Editing an antibody Fv against an MmcQ-like protein

The target was an MmcQ-like protein from Gammaproteobacteria, and the sequence used may represent one domain of it.

Target sequence: MQRTALIDYLAQLPEADSSFPFGPEAEVFKVSGKMFALVAHYNGEWRITLKGTPVDNIFLCEQFTGIIPGYHMNKQHWITVSLEQDVNASMICDLAKQSYTLVVSKLPKGERTRLQMLE

The site consisted mostly of loops, with contributions from strands and a helix. The binder was an antibody Fv of 228 residues.

Starting design: VH: QVQLVQSGAEVKKPGSSVKVSCKASGYTFSYYAISWVRQAPGQGLEWIGGISPIADEANYNAKFQGRVTITVDKSTTTAYMELSSLRSEDTAVYFCAREDFYGDTDVMAVWGQGTTVTVSS VL: DIQMTQSPSSLSASVGDRVTITCKASQSIRSFLAWYQQKPGKAPKFLIYAASNRASGVPDRFSGSGSGTDFTLTISSLQPEDFATYFCQQDYSYPLTFGQGTKLEIK

Backbone model:
């Protein structure tokens, strides 16, 4: 998947905000101050780190070479997905949306309801 | 030069709490996770938990069942581990370690010097 | 939790000997395995990452192999500074877990 297409997709999510706390090769995406995606150049390729459920994450890591447990993250709740291996662009976008949705679902009720209405 | 410097040895009574500090220097603190590992006398290594400053998220070994709190202070580049309701079996050397990126793995590449915590009546 | 079992628990050897330490995971960890060396009174020292890759500055006599559940650390020609305790550690799933350690002593 092209990195710029992924960045554009992430930026379209409701109130997604990004920054470069580690310099230009690592872009952190947050919603209401909570990280839901990290896009970084690592180990010679572009990768995205995303939140998921422990059951889904175990399955994904077993089925795809291009999916590993999240770097520096809760390895039950985070995965790191290669943009350049066996996971296609449609699936990367679906996983990114699922990460966003999961992070929003854990926000305080008022904020969660407001963001869900923006769809 | 990357360094992790821990607070000094502590002697504690059962039922009390201890808070060990880990001052980091020589690198960008928020980029790397910090793990806490302990070693009882004559025993192996046991992972207590860790924290990712970027995700602002702490993770714990369930063995400690809510007795441990791991935090960071980004302004002082210091990690903290607080263990409450201390028991004699909590007597150990407590290490902090920075997790570094190596290939597709995180490894505990840089370690603090250790903090001896003794729990006795 | 993923259990890591090392063998042997302790070992006596002479300078120049070839030493083999094994580590077995209770389930597949792919190649998410590290090895550490620890001397008495010191923090552990990182040796091997991703089962088989030496960390910077680690002598060539140290080698790691394996994937899935079965892993091996080999020291091809033991030196005086190699007498220590060795730990494997899986980095595949939380909680992170270590083997119980292998103490390598001078004969």
């Amino acid at each position: 998947m092209q990195r710029t297409a992924l960045i554009d997709y992430l930026a379209q999510l409701p109130e997604a905000d990004s920054s470069f706390p580690f310099g230009p090769e690592a872009e952190v995406f947050k919603v209401s101050g909570k990280m839901f995606a990290l896009v970084a150049h690592y180990n010679g390729e572009w990768r995205i780190t995303l939140k998921g459920t422990p059951v889904d994450n175990i399955f994904l890591c077993e089925q795809f070479t291009g999916i590993i447990p999240g770097y520096h993250m809760n390895k039950q709740h985070w995965i790191t997905v290669s943009l350049e291996q066996d996971v296609n662009a449609s699936m990367i976008c679906d996983l990114a949306k699922q990460s966003y949705t999961l992070v929003v679902s854990k926000l305080p009720k008022g904020e969660r309801t407001r963001l869900q209405m923006l769809e | 030069q990357v360094q992790l410097v821990q607070s000094g040895a502590e002697v504690k009574k059962p039922g009390s709490s201890v808070k060990v500090s880990c001052k980091a220097s020589g690198y960008t603190f928020s980029y790397y996770a910090i793990s806490w590992v302990r070693q009882a006398p004559g025993q192996g290594l046991e992972w207590i938990g860790g924290i990712s400053p970027i995700a602002d998220e702490a993770n714990y070994n369930a063995k400690f069942q809510g007795r441990v709190t791991i935090t960071v202070d980004k302004s002082t580049t210091t990690a903290y581990m607080e263990l409450s309701s201390l028991r004699s079996e909590d007597t150990a050397v407590y290490f902090c370690a920075r997790e570094d990126f190596y290939g597709d793995t995180d490894v505990m590449a840089v370690w603090g010097q250790g903090t001896t915590v003794t729990v006795s009546s | 939790d993923i259990q890591m079992t090392q063998s042997p628990s302790s070992l006596s050897a002479s300078v120049g000997d070839r030493v083999t330490i094994t580590c077995k995971a209770s389930q597949s960890i792919r190649s998410f395995l590290a090895w550490y060396q620890q001397k008495p009174g010191k923090a552990p020292k990182f040796l091997i990452y991703a089962a088989s890759n030496r960390a910077s500055g680690v002598p060539d006599r140290f080698s790691g192999s394996g994937s899935g559940t079965d892993f091996t650390l080999t020291i091809s020609s033991l030196q005086p500074e190699d007498f220590a305790t060795y730990f494997c550690q899986q980095d595949y799933s939380y909680p992170l877990t270590f083997g119980q350690g292998t103490k390598l002593e001078i004969k």

Numbering runs sequentially along each chain and follows no antibody scheme. Binder residues are labelled VH or VL, and numbered residues without either label belong to the target. All structures and binding effects were predicted from computer-generated interfaces, and none was measured.

In the starting model, both chains gathered around the target stretch from Ile68 to Gln76. CDR-H1 and CDR-H2 reached Phe22, and CDR-H2 also met Lys51 and Trp78. CDR-H3 extended to Tyr42 and Arg47, while CDR-L1 engaged the backbone of Cys61 and Ile67. Each round made one edit to the baseline, meaning the best design so far, and was judged against it.

Round 1. As a variant of the starting design, VL p.Tyr94Asp was predicted to be a much stronger binder. The CDR-L3 tyrosine had lain against Met73, Asn74 and Lys75 and hydrogen-bonded to the Met73 backbone. Aspartate bonded to the Lys75 backbone instead, sat against Lys75 and Gln76, and kept the position's main-chain hydrogen bond to Gln76. A compact acid probably suited this polar, lysine-bearing loop better than a bulky ring, although it formed no salt bridge in the model. The edit was carried forward into the baseline.

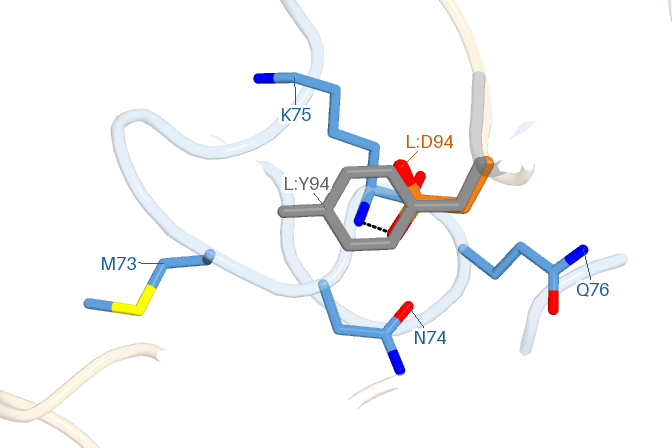
VL p.Tyr94Asp, with the old side chain in gray, the new one in orange, and target Met73, Asn74, Lys75 and Gln76 in blue. Each close-up shows one of several predicted models, with close polar atoms joined by dashes; the discussion ignores those that don't recur across predictions.

Round 2. With VH p.Ile54Ala made in this binder, predicted binding stayed about where it was. The CDR-H2 isoleucine had touched a hydrophobic patch formed by Phe22, Met35 and Met73, whereas alanine reached only Phe22. The salt bridge from VH Glu57 to Lys51 also disappeared. The contacts did not explain why these losses cost so little. The baseline kept its isoleucine.

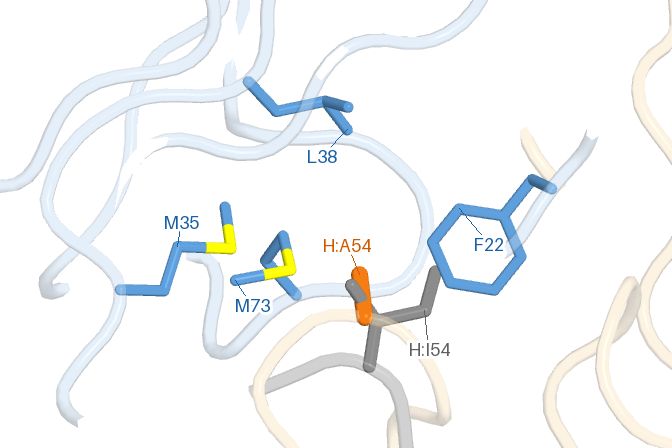
VH p.Ile54Ala beside target Phe22, Met35, Leu38 and Met73.

Round 3. Scoring VH p.Glu57Leu suggested poorer binding in the model. This CDR-H2 glutamate had formed a salt bridge with Lys51 and a hydrogen bond with Trp78. Leucine could make neither and only grazed Trp78. Elsewhere, VH Ile54 lost contact with Met73, and VH Asp104 lost its hydrogen bond to Asn43. The likely problem was a hydrocarbon side chain facing groups that offered charge and hydrogen bonds. Glutamate was retained.

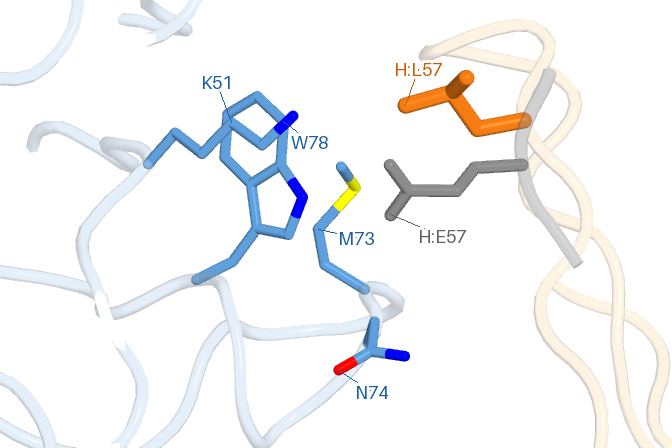
VH p.Glu57Leu with target Lys51, Met73, Asn74 and Trp78.

Round 4. Next came VH p.Tyr31Thr, which tended to leave predicted binding alone. The CDR-H1 tyrosine had rested on Phe22 and hydrogen-bonded to its backbone. Threonine preserved the packing without the hydrogen bond, which suggested that neither that bond nor the large ring contributed much in this setting. The baseline was unchanged.

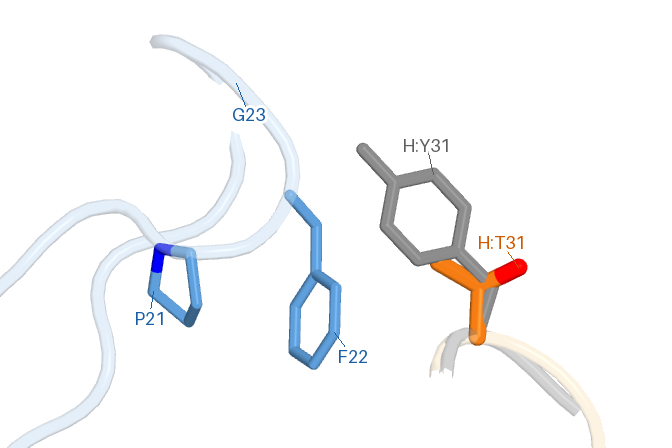
VH p.Tyr31Thr next to target Pro21, Phe22 and Gly23.

Round 5. When VH p.Phe101Thr was introduced, the modelled complex was about as tight as before. In CDR-H3, phenylalanine had packed against Tyr71 and His72. Threonine lay against Tyr42 and Tyr71, hydrogen-bonded to His72, and bonded to Tyr42 through its main chain. VL Asp91 gained a salt bridge with Lys75, while VH Asp106 lost a hydrogen bond to His72. The gains and losses seemed to cancel, and the edit was not taken forward.

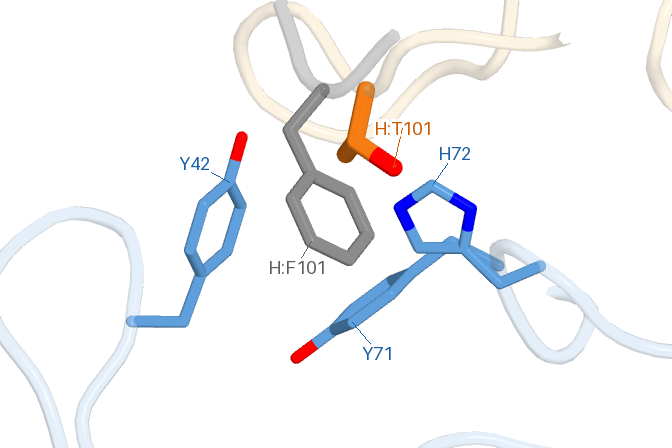
VH p.Phe101Thr among target Tyr42, Tyr71 and His72.

Round 6. As a variant of the baseline, VH p.Tyr31Ile was predicted to bind about equally well. Like threonine, isoleucine maintained contact with Phe22 and gave up the tyrosine's hydrogen bond to that residue's backbone. New main-chain hydrogen bonds appeared in CDR-H3, from VH Tyr102 to Tyr42 and Tyr71 and from VH Thr105 to Tyr71, without evident net benefit. A smaller uncharged side chain again seemed sufficient beside Phe22. Tyrosine stayed in the baseline.

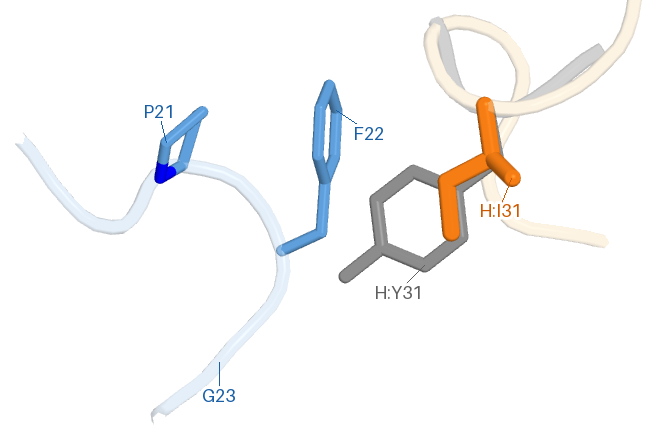
VH p.Tyr31Ile with target Pro21, Phe22 and Gly23.

Round 7. With VL p.Arg30Val in place, predicted binding went down sharply. The CDR-L1 arginine had hydrogen-bonded to the backbone of Cys61, Thr65 and Ile67. The valine variant could not be placed reliably on the target, so its contacts remained uncertain. On chemical grounds, a short side chain with no hydrogen-bond donors could not have reproduced those bonds, which may account for the drop. The edit was discarded.

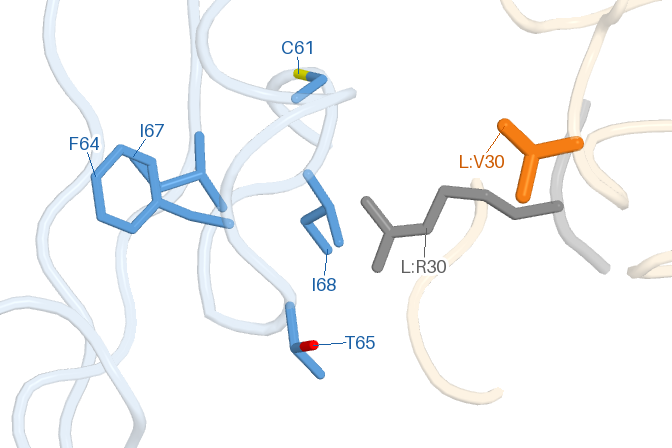
VL p.Arg30Val shown with target Cys61, Phe64, Thr65, Ile67 and Ile68.

Round 8. Evaluating VL p.Arg30Leu pointed to much poorer predicted binding. Leucine offered more reach than valine, but it merely brushed Cys61 and replaced none of the arginine's hydrogen bonds. Together, the two substitutions implied that this stretch of target backbone called for a long side chain able to donate hydrogen bonds to its carbonyl groups. Arginine was kept.

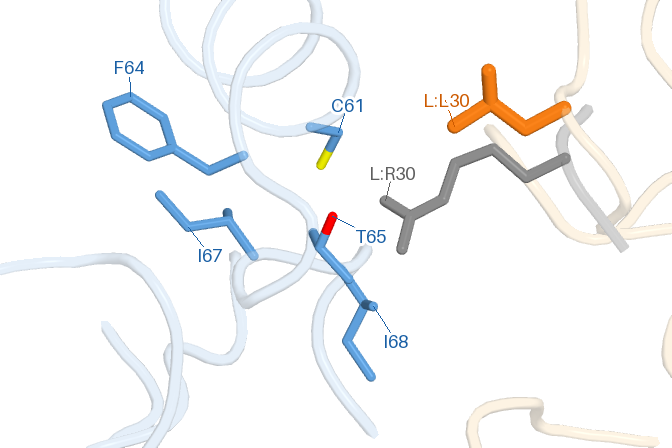
VL p.Arg30Leu and target Cys61, Phe64, Thr65, Ile67 and Ile68.

Round 9. The next edit, VH p.Asp104Arg, was predicted to worsen binding greatly. The CDR-H3 aspartate had paired with Arg47, hydrogen-bonded to Asn43 and Tyr71, and leaned on Ile68. Arginine lost those interactions and brought its own positive charge close to Arg47. Exchanging attraction for repulsion was the most plausible cause, and a new contact between VH Tyr31 and Pro21 did not make up for it. The baseline stood.

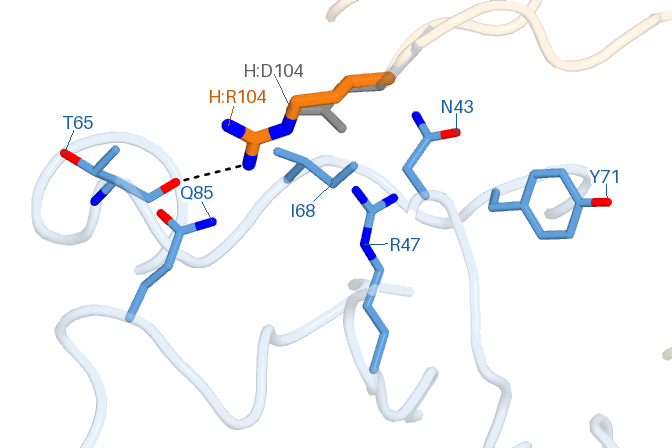
VH p.Asp104Arg with target Asn43, Arg47, Thr65, Ile68, Tyr71 and Gln85.

Round 10. When VH p.Ile54Leu was introduced, the computed strength of the complex was essentially no different. Leucine covered Phe22, Met35 and Met73, just as isoleucine had. His72 also picked up a main-chain hydrogen bond from VH Tyr31 and packing from VH Tyr32. Taken with the alanine result, this suggested that the patch tolerated aliphatic side chains of varied size and branching. Isoleucine remained.

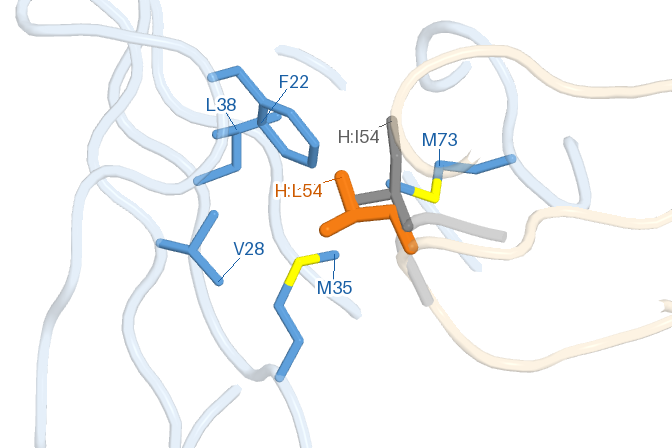
VH p.Ile54Leu beside target Phe22, Val28, Met35, Leu38 and Met73.

Round 11. As a variant of the baseline, VH p.Asp104Thr was predicted to be a weaker binder. Threonine made only glancing contact with Ile68, forfeiting the salt bridge to Arg47 and the hydrogen bonds to Asn43 and Tyr71. VH Phe101 gained contact with Ile68. The penalty was smaller than with arginine, consistent with a site that preferred an acid, did less well with a neutral residue and repelled a base. Aspartate was retained.

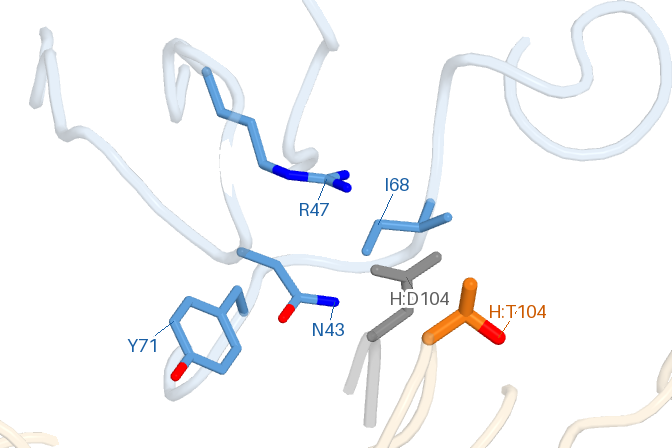
VH p.Asp104Thr with target Asn43, Arg47, Ile68 and Tyr71.

Round 12. With VH p.Ala33Tyr made in the binder, predicted binding went up. The CDR-H1 alanine had touched only His72, while tyrosine extended across His72, Met73 and Asn74. VH Thr28 now met Phe22, VH Tyr32 met His72, and the VH Phe101 main chain bonded to Tyr42. In exchange, VH Ile54 left Met73, VH Asp106 lost a hydrogen bond to His72, and VL Asp94 lost its main-chain bond to Gln76. The ring probably helped by covering loop surface that a methyl group could not reach. This edit joined VL p.Tyr94Asp in the new baseline.

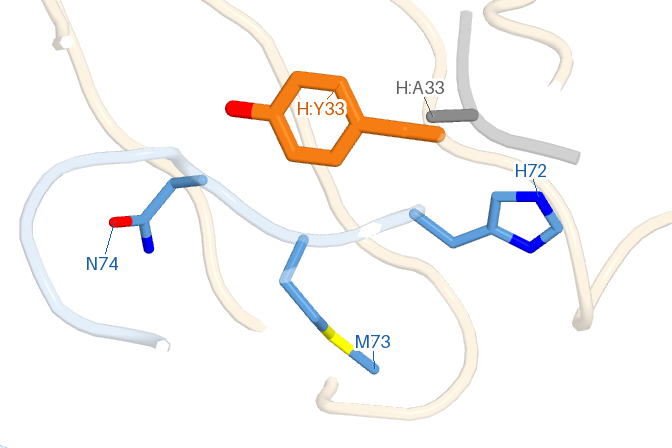
VH p.Ala33Tyr alongside target His72, Met73 and Asn74.

Round 13. Scoring VH p.Tyr31Asp suggested far poorer binding in the model. In the new baseline, this tyrosine had contacted both Phe22 and His72, with a main-chain hydrogen bond to His72. Aspartate retained only Phe22. VH Thr28 also left Phe22, and VH Phe101 and VH Gly103 lost their main-chain bonds to Tyr42, although contacts were gained elsewhere with His72, Asn74 and Gln76. A charge beside the aromatic ring of Phe22 may have been costly. However, threonine and isoleucine had been tested before VH Tyr33 was present, so the background could also have mattered. The edit was dropped.

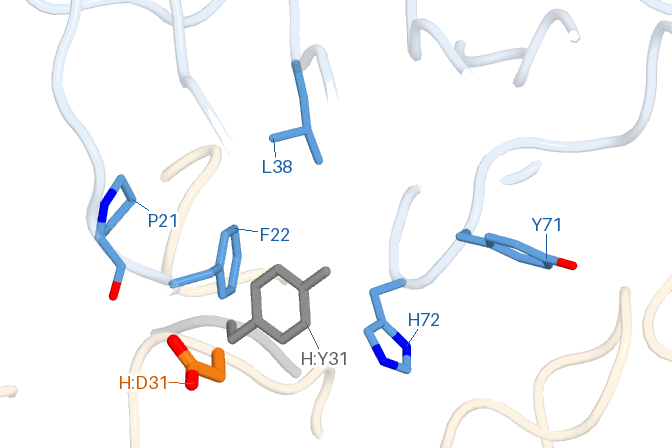
VH p.Tyr31Asp with target Pro21, Phe22, Leu38, Tyr71 and His72.

Round 14. Then came VH p.Gly103Tyr, which worsened predicted binding considerably. The CDR-H3 glycine had bonded to Tyr42 through its main chain, whereas tyrosine only skimmed Tyr42 and His72. The effects spread widely: VH Thr28 and VH Ile54 left Phe22, and VH Tyr32 left His72. New contacts joined VH Tyr31 to Pro21, VH Asp56 to Lys34 and VH Glu57 to His77. This looked like a shift of the whole pose, perhaps because the loop depended on glycine's small size or backbone freedom. Glycine stayed.

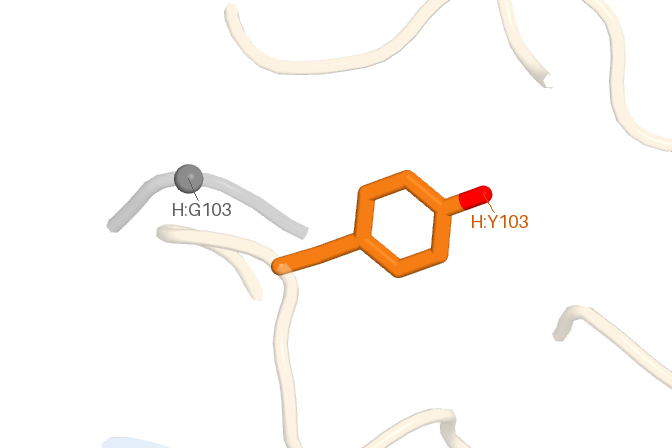
VH p.Gly103Tyr, with the old binder superposed on the new pose and no target residues drawn.

Round 15. When VH p.Tyr102Leu was introduced, the complex was predicted to be about as tight as the baseline. This CDR-H3 tyrosine had only marginal contact with Tyr42, and leucine had no consistent target partner. Other contacts were gained with Met73, Gln76 and Trp78 and lost with Tyr42 and His72. The side chain appeared peripheral to the interface, despite lying next to the sensitive glycine. The edit was not adopted.

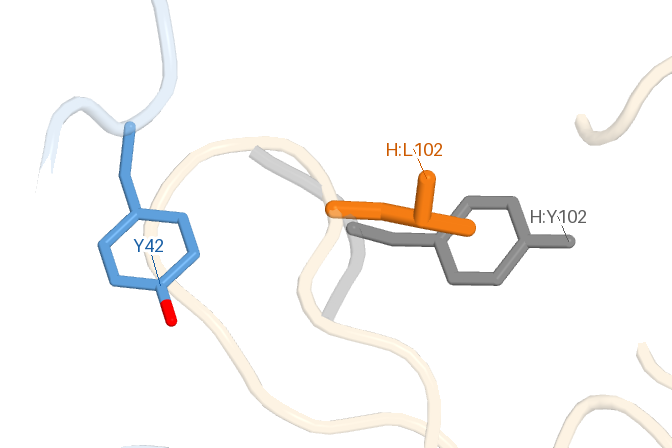
VH p.Tyr102Leu shown with target Tyr42.

Round 16. As a variant of the baseline, VL p.Tyr92Ser was predicted to be a far weaker binder. The CDR-L3 tyrosine had packed against Cys61 and Pro69, while serine scarcely reached Pro69 and Lys75. VL Arg30 also lost its bond to the Thr65 backbone, although VH Ile54 regained Met73. Aromatic rings pack well against proline, and this one may also have helped hold the arginine in position. Tyrosine was kept.

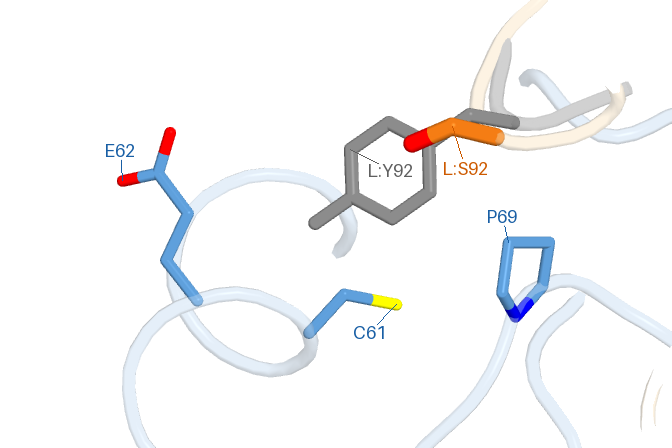
VL p.Tyr92Ser beside target Cys61, Glu62 and Pro69.

Round 17. With VH p.Tyr33Pro in place, predicted binding went down. Proline contacted only His72, as the original alanine had, giving up Met73 and Asn74. Several changes from round 12 reversed: VH Thr28 left Phe22, VH Ile54 returned to Met73, and VH Asp106 and VL Asp94 recovered their hydrogen bonds to His72 and Gln76, respectively. This supported the inference that the tyrosine's broader coverage was worth more than the contacts it displaced. The baseline was unchanged.

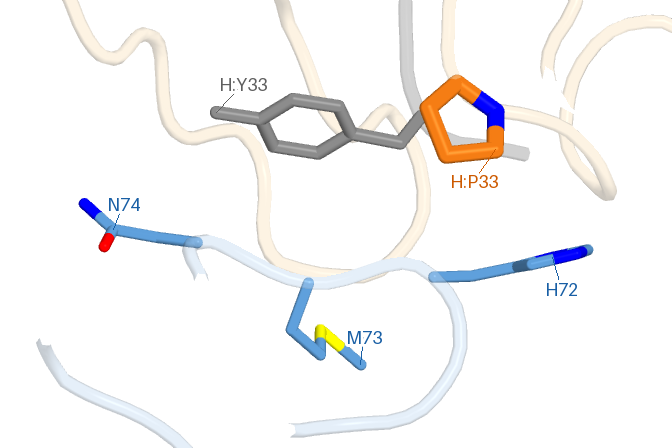
VH p.Tyr33Pro with target His72, Met73 and Asn74.

The best design overall was the baseline established in round 12, VL p.Tyr94Asp + VH p.Ala33Tyr. It was predicted to bind far better than the starting Fv, and its interface was modelled with confidence.

Final design: VH: QVQLVQSGAEVKKPGSSVKVSCKASGYTFSYYYISWVRQAPGQGLEWIGGISPIADEANYNAKFQGRVTITVDKSTTTAYMELSSLRSEDTAVYFCAREDFYGDTDVMAVWGQGTTVTVSS VL: DIQMTQSPSSLSASVGDRVTITCKASQSIRSFLAWYQQKPGKAPKFLIYAASNRASGVPDRFSGSGSGTDFTLTISSLQPEDFATYFCQQDYSDPLTFGQGTKLEIK

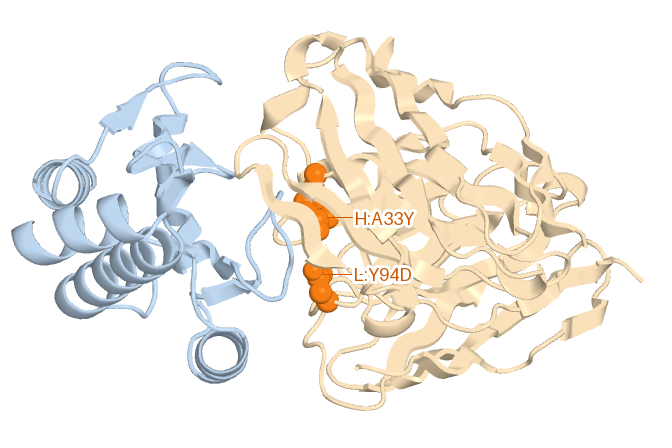
The whole final complex, with the target in pale blue, the binder in pale orange, and the side chains of VL p.Tyr94Asp + VH p.Ala33Tyr as orange spheres.

The predictions favored a binder that combined aromatic packing along the target's central loop with well-placed polar side chains around it. The packing came from VH Tyr33 across His72 to Asn74 and from VL Tyr92 against Cys61 and Pro69. Acids were favored at VL Asp94 beside Lys75, VH Asp104 opposite Arg47, and VH Glu57 near Lys51 and Trp78. VL Arg30 supplied a long hydrogen-bond donor for the backbone of Cys61, Thr65 and Ile67. VH Asp106 and VL Phe32 also sat in the interface, but their importance went untested.

There was more freedom at VH Ile54, VH Phe101 and VH Tyr102, where the substitutions tried made little predicted difference, and VH Tyr31 tolerated uncharged replacements in the earlier background. The predictions argued against an acid in place of VH Tyr31, a bulky replacement for VH Gly103, and a positive charge facing Arg47. They also disfavored exchanging VL Arg30 or VH Glu57 for aliphatic residues, neutralizing VH Asp104, or replacing the rings of VH Tyr33 and VL Tyr92 with small side chains.